Researcher: The target is a glutathione S-transferase C-terminal domain-containing protein from Pentapetalae: MYFVSKNLKKKYNITDERASLYEAAETWVDALNGRDFLGGSKPNLADLAVFGVLRPIRYLKSGKDMVENTRIGSWYSRMESVVGQPSKVQA

The starting design is an 88-residue minibinder: DDDDEDEGLSPEERRKLRKKKRKKFLKFAKKARKNLVKLLRKRHGAGDDADERFRREEKEMKNNPKVRKPVMYVMDAVFMPMLNNAVQ

Predicted structure:
């Protein structure tokens, strides 16, 4: 009994918050307006701010689902190449 | 009826308390967001471009709705689940 009730509450909470996360990710991608970064060819401060907030959750379930269910994954990967691996990005 | 369960709070008082808790969380999340932006600007600004460019970009992020709203949407969506878990 507890498992079913508890799972339903978590599922509904996660679903509502998950939908908000996906909508935010899609809004971010729309703001890119076809560019690689909001700053154009290089990340600007807004790119860094958003990346810094998403990085702690990227490999949690919510972050994996976000990348799987929205178009933000390519931008995130480009940010990882620039920010997370500075010696590699210079090429 | 059910004074023990009421805790002395009316539905209106519970709504005010919830609103107050939400306002405190949003204030904390905003402060945490500002500190993170400051840290990332410092790290990026040590690289290639002049501090003037990053200062302009910080002003745009704070003041331009076309930049600020998308940034705030992501930050709120990430921090809202953390608040719900902490309150539970």
């Amino acid at each position: 009994m507890y498992f079913v009730s508890k799972n339903l509450k978590k599922k509904y909470n996660i679903t509502d918050e998950r939908a908000s996360l996906y909508e935010a990710a899609e809004t971010w991608v729309d703001a890119l307006n076809g560019r690689d970064f909001l700053g154009g060819s290089k990340p600007n401060l807004a790119d860094l701010a958003v990346f810094g907030v998403l990085r702690p959750i990227r490999y949690l379930k919510s972050g994996k689902d976000m990348v799987e269910n929205t178009r933000i994954g390519s931008w995130y990967s480009r940010m990882e190449s620039v920010v997370g691996q500075p010696s590699k990005v210079q090429a | 009826d059910d004074d023990d369960e009421d805790e002395g709070l009316s539905p209106e008082e519970r709504r005010k308390l919830r609103k107050k808790k939400r306002k405190k969380f949003l204030k904390f999340a905003k402060k945490a967001r500002k500190n993170l932006v400051k840290l990332l600007r410092k790290r990026h600004g040590a690289g290639d471009d002049a501090d003037e460019r990053f200062r302009r970009e910080e002003k745009e992020m704070k003041n331009n709705p076309k930049v600020r709203k998308p940034v705030m949407y992501v930050m709120d969506a990430v921090f809202m689940p953390m608040l719900n878990n902490a309150v539970q």

How does it sit on the target?

Modeller: Every structure and binding outcome here comes from computation, not measurement. The binder's first helix sets Leu36 against target Gly52 and Leu40 against target Leu48. Its second gathers Phe54, Glu57, Glu58 and Met61 around target Leu45. Its third lays a mostly nonpolar face across target residues including Leu21, Ala24, Trp28, Val50 and Val53, while binder Asn84 hydrogen-bonds to target Glu17.

Researcher: Call the best design so far the parent sequence, and compare each mutant with it. Would you expect D6E to help the binder engage?

Modeller: No, predicted engagement seems unaffected, so the parent sequence stays. The pose shifts, but neither acidic side chain makes lasting target contact from this binder loop.

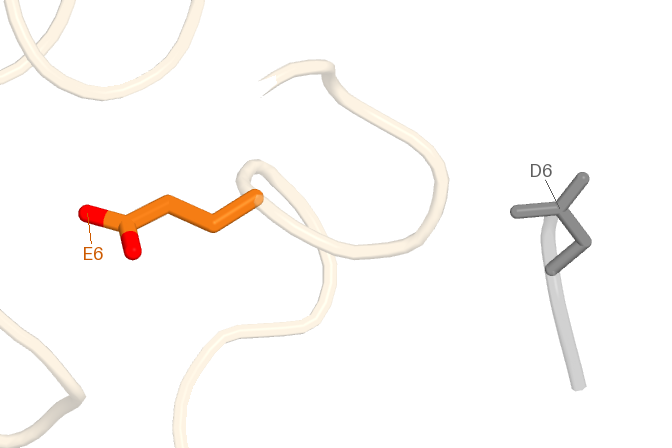
D6E, with the old side chain gray and overlaid on the new pose, the new one orange, and no target residue near enough to appear in blue. These views use one predicted model apiece and draw its polar contacts as dashes; the description keeps to bonds found in a majority of the models.

Researcher: How would you classify the effect of L40Y with N85K on affinity?

Modeller: Enhancing, by prediction, and both are carried forward. In the first helix, Tyr40 rests against target Leu45, whereas leucine met target Leu48. Binder loop position 85 has no stable contact either way. Tyrosine is the more obvious candidate, but neither replacement is tested alone.

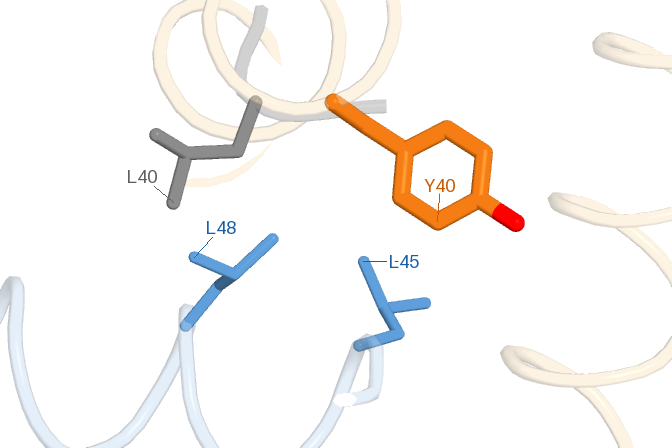
L40Y beside target Leu45 and Leu48, with the old binder overlaid on the new pose.

Researcher: Does combining D1S, L26K and Y73A make the association less stable?

Modeller: No, the modelled association becomes more stable, and all three join the parent sequence. Binder positions 1 and 26 make no lasting contact before or after. In the third helix, Ala73 keeps target Ala24 but gives up Thr27. Binder Phe28 also gains target Val53, while binder Met75 leaves target Ala49. The tyrosine ring seems dispensable, though the credit belongs to the group.

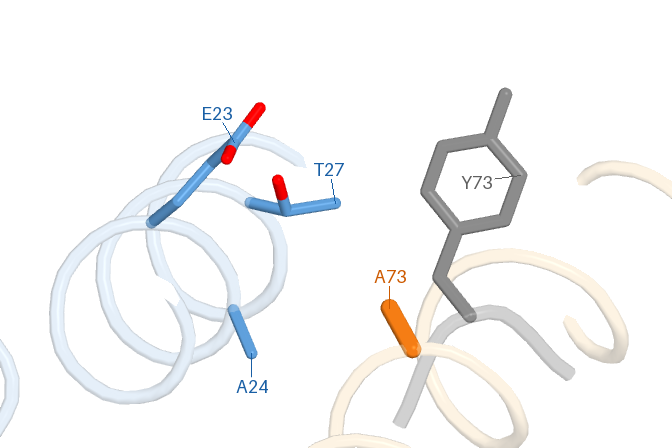
Y73A with target Glu23, Ala24 and Thr27.

Researcher: Gain, loss or change of neither kind from D6E on this parent sequence?

Modeller: No predicted change, and it is dropped. The loop residue still finds no steady partner on the target.

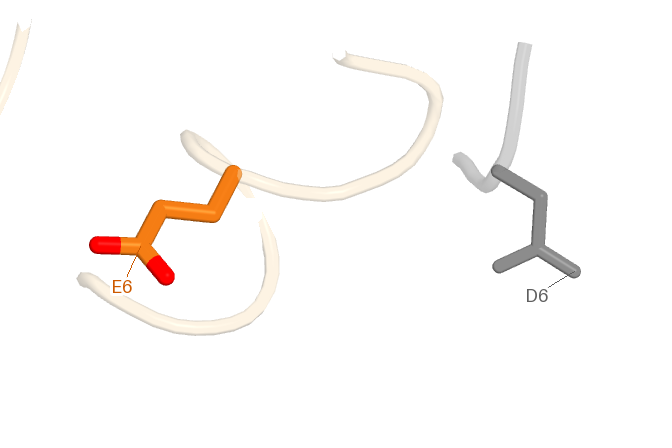
D6E, with the old binder overlaid on the new pose and no target residue close enough to draw.

Researcher: Would you expect F54E to help?

Modeller: Yes, it is predicted to help, and it is kept. Glutamate lies against target Leu45 from the second helix, as phenylalanine did, but the pose moves. Binder Phe25, Phe28 and Ala32 gain target Val53, Pro56 and Gly52, respectively. Binder Leu36 loses target Leu45 and Ala49, and binder Tyr40 also leaves that leucine. Removing the bulky ring may let the first helix settle more favorably.

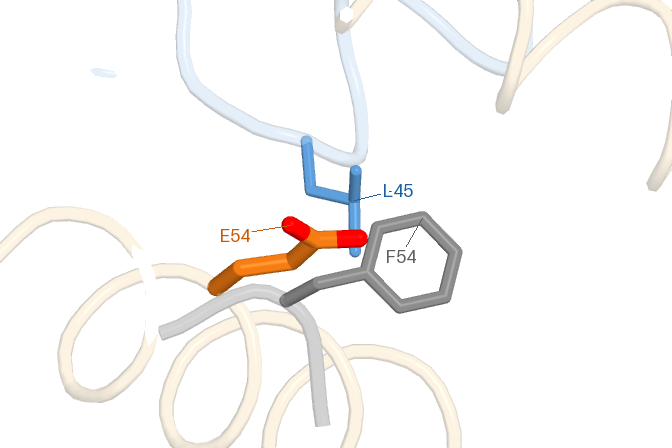
F54E beside target Leu45.

Researcher: Is R43K enhancing, neutral or detrimental for affinity?

Modeller: Neutral in the prediction, so arginine stays. Arg43, in the binder's first helix, hydrogen-bonds to the backbone of target Ser81, whereas lysine only grazes target Ser81 through Gly84. That bond appears to contribute little.

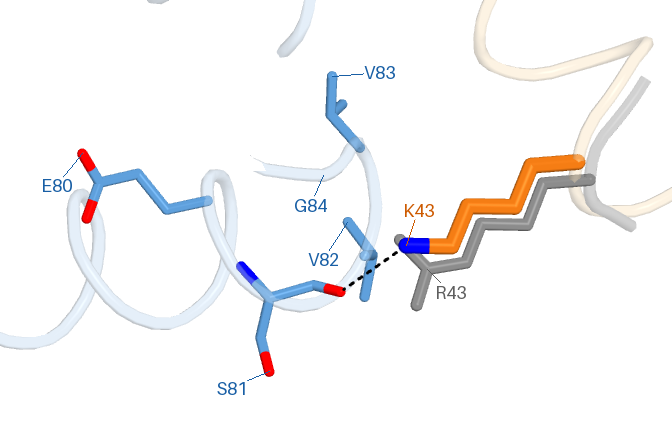
R43K with target Glu80 through Gly84.

Researcher: Does R43K together with N63Q and M80V destabilize the association?

Modeller: No, computed stability is about the same, and none is kept. Lys43 trades the bond to target Ser81 for contact with target Val83. Binder position 63 remains outside the interface, and Val80 touches target Glu17 as methionine did.

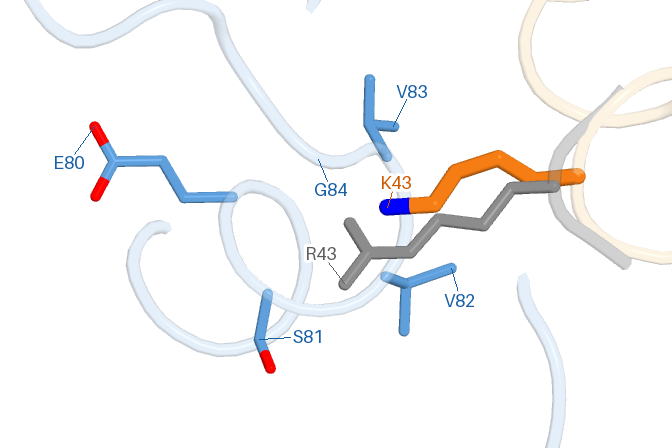
R43K in the combined mutant, with target Glu80 through Gly84.

Researcher: Gain, loss or no change from R33L, P70W and A86K?

Modeller: A predicted loss, so the parent sequence stands. In the first helix, Leu33 keeps arginine's contacts with target Leu45 and Ala49 and adds Leu48. In the third, Trp70 keeps proline's contacts with target Trp28 and Ala31 and adds Leu38. However, binder Val71 loses target Trp28, and loop residue Lys86 loses alanine's contact with target Ile14. The new tryptophan may crowd its neighbor, but any of the three could be responsible.

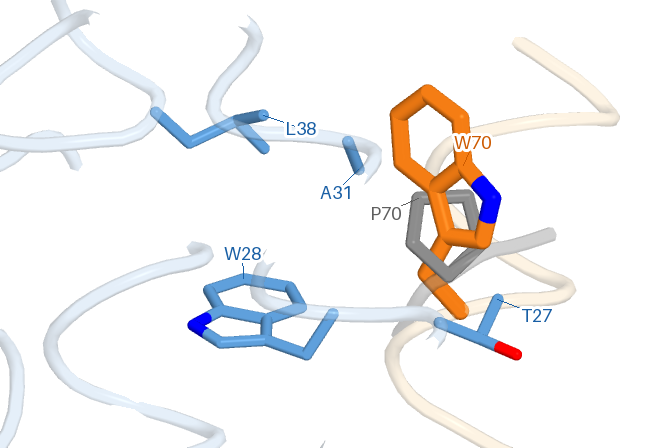
P70W with target Thr27, Trp28, Ala31 and Leu38.

Researcher: Should E57Q, K66N and M80L help engagement?

Modeller: No, modelled engagement seems unaffected, and they are set aside. In the second helix, Gln57 preserves the contacts with target Asn44 and Leu45, including the hydrogen bond to that leucine's backbone, so the charge seems unnecessary. Binder position 66 stays clear of the target, and Leu80 keeps methionine's contact with target Glu17.

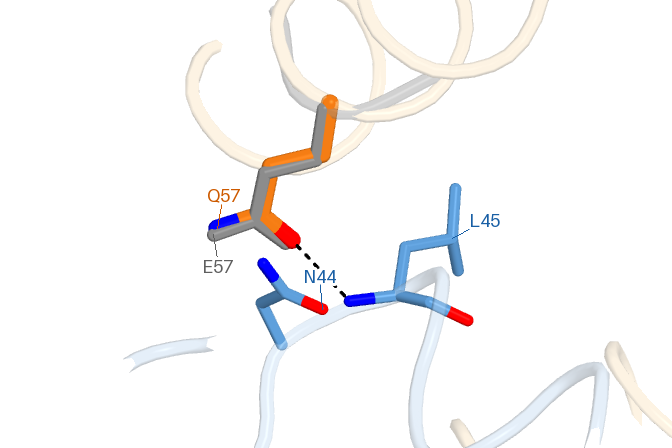
E57Q with target Asn44 and Leu45.

Researcher: How would you classify V67I?

Modeller: Neutral for predicted affinity, so valine remains. Both branched side chains meet target Leu38 from the third helix, and the extra carbon finds no new partner.

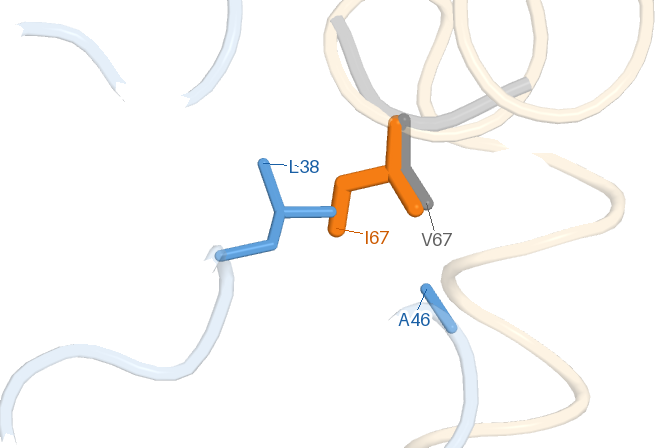
V67I with target Leu38 and Ala46.

Researcher: Does M61I make the complex less stable?

Modeller: No, expected stability is about the same, and methionine stays. Either side chain covers target Leu45 and Ala46 from the second helix, suggesting some freedom in the shape of this nonpolar contact.

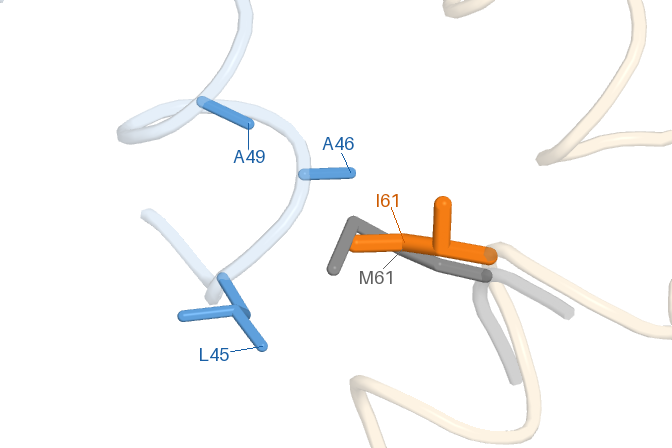
M61I with target Leu45, Ala46 and Ala49.

Researcher: Gain, loss or no change from A73L?

Modeller: No change is predicted, so alanine stays. Leucine keeps target Ala24 and reaches target Thr27, which binder Pro70 now also touches, while binder Arg43 loses its bond to target Ser81. Recovering the threonine contact brings no evident net benefit.

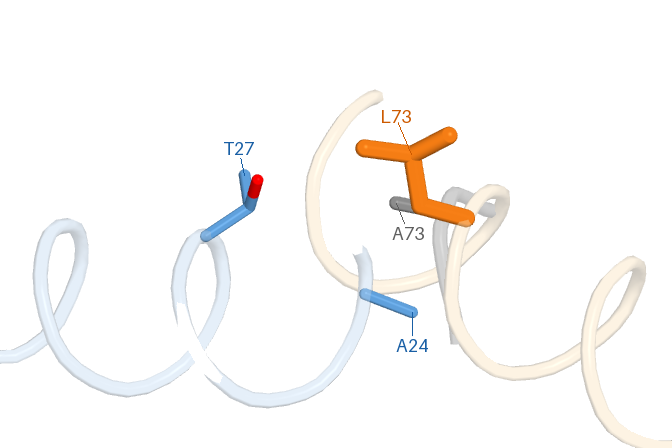
A73L with target Ala24 and Thr27.

Researcher: Would you expect P81L to help?

Modeller: Yes, predicted engagement improves, and Leu81 enters the parent sequence. Proline only brushes target Glu17, whereas leucine sits against it. Further along, binder Val87 gains target Ile57 and Leu60, plus a backbone-to-backbone hydrogen bond with target Ser62. Proline lacks the amide hydrogen that helices use, so replacing it may regularize the third helix and position the tail.

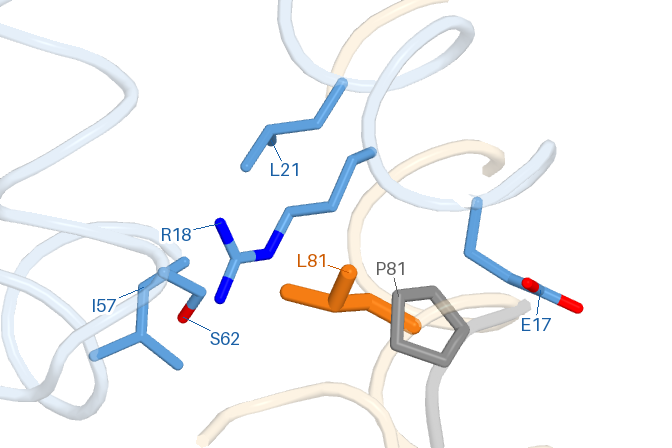
P81L with target Glu17, Arg18, Leu21, Ile57 and Ser62.

Researcher: Are A73V and N84R together enhancing, neutral or detrimental?

Modeller: Neutral for computed affinity, and neither is kept. Val73 touches target Ala24 as alanine did. Arg84 stays against target Glu17, exchanging asparagine's hydrogen bond for a salt bridge. The cost of taking charged groups out of water may offset their attraction.

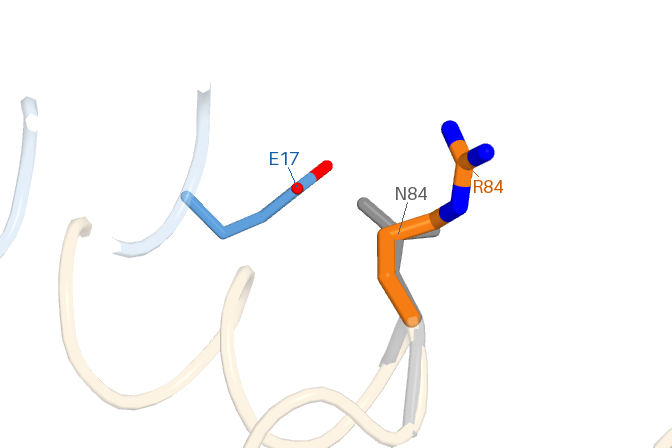
N84R with target Glu17.

Researcher: Do F25V, R33E and L39P make the association less stable?

Modeller: Yes, far less stable in the prediction, and all are discarded. Each of these first-helix positions loses its contacts: 25 with target Val53, 33 with target Leu45 and Ala49, and 39 with target Val83. Binder Phe28, Arg43 and Glu54 also lose target Pro56, Ser81 and Leu45, respectively. Binder Val37 gains target Leu45 and Leu48, and binder Tyr40 gains the latter too, without compensating. Proline may distort the helix, but its effect cannot be separated from the lost ring or the reversed charge.

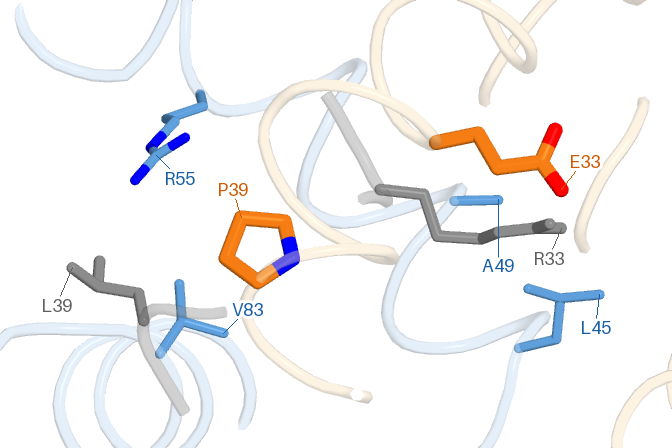
R33E and L39P with target Leu45, Ala49, Arg55 and Val83.

Researcher: Gain, loss or no change from V71F with V74W?

Modeller: No change in predicted binding, so both valines remain. In the third helix, Phe71 keeps target Val50 but trades Trp28 and Ala46 for Ala49. Trp74 retains target Ala24, Val50 and Leu54 and adds Leu21, Ala25, Trp28, Met66 and Ile72. Binder Met75 swaps target Ala49 for Val50, and binder Tyr40 gains target Leu48. The contacts don't explain why this wider reach yields nothing.

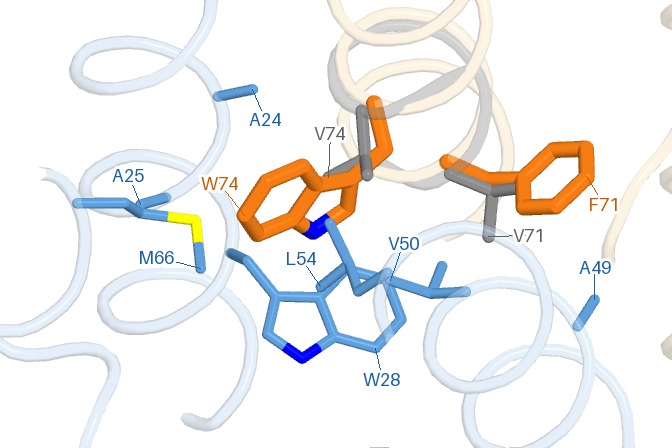
V71F and V74W with target Ala24, Ala25, Trp28, Ala49, Val50, Leu54 and Met66.

Researcher: Which design ranks highest overall?

Modeller: The one carrying D1S, L26K, L40Y, F54E, Y73A, P81L and N85K. Its interface is confidently modelled, and its predicted binding is far better than the starting design's.

Its sequence is: SDDDEDEGLSPEERRKLRKKKRKKFKKFAKKARKNLVKLYRKRHGAGDDADERERREEKEMKNNPKVRKPVMAVMDAVFMLMLNKAVQ

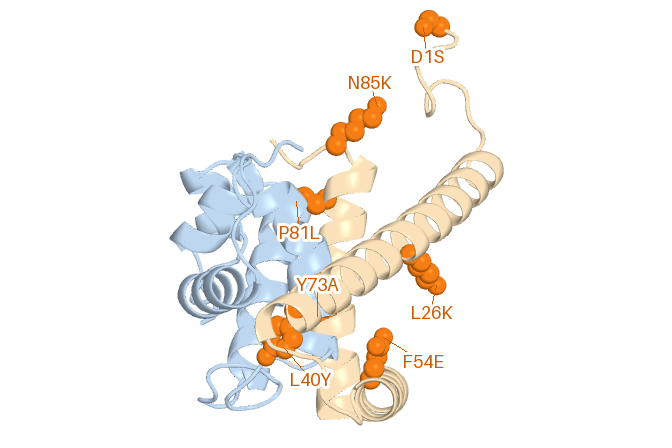
The final complex, with the target pale blue, the binder pale orange and side chains that differ from the start as orange spheres.

Researcher: What does this target want from a binder?

Modeller: The predictions favor broad, largely nonpolar coverage. In the first helix, binder Phe25 and Phe28 lay rings on target Val53, small Ala32 meets target Gly52, Arg33 spans target Leu45 and Ala49, and Leu36 and Leu39 cover target Val83. Binder Tyr40 ends up against target Pro43 and Val82.

In the second helix, around target Leu45, they favor glutamate over phenylalanine at binder position 54, and accept glutamate or glutamine at 57 and methionine or isoleucine at 61. In the third, valines suffice at 67, 71 and 74, and alanine, valine or leucine serves at 73. Leucine is favored over proline at 81, with the tail reaching target Ile57, Leu60 and Ser62.

Extra bulk at 71 and 74 or a salt bridge from 84 offers no predicted advantage in these mutants. The predictions advise against R33L, P70W and A86K together, and most strongly against combining a lost ring at 25, an acid at 33 and a proline within the first helix.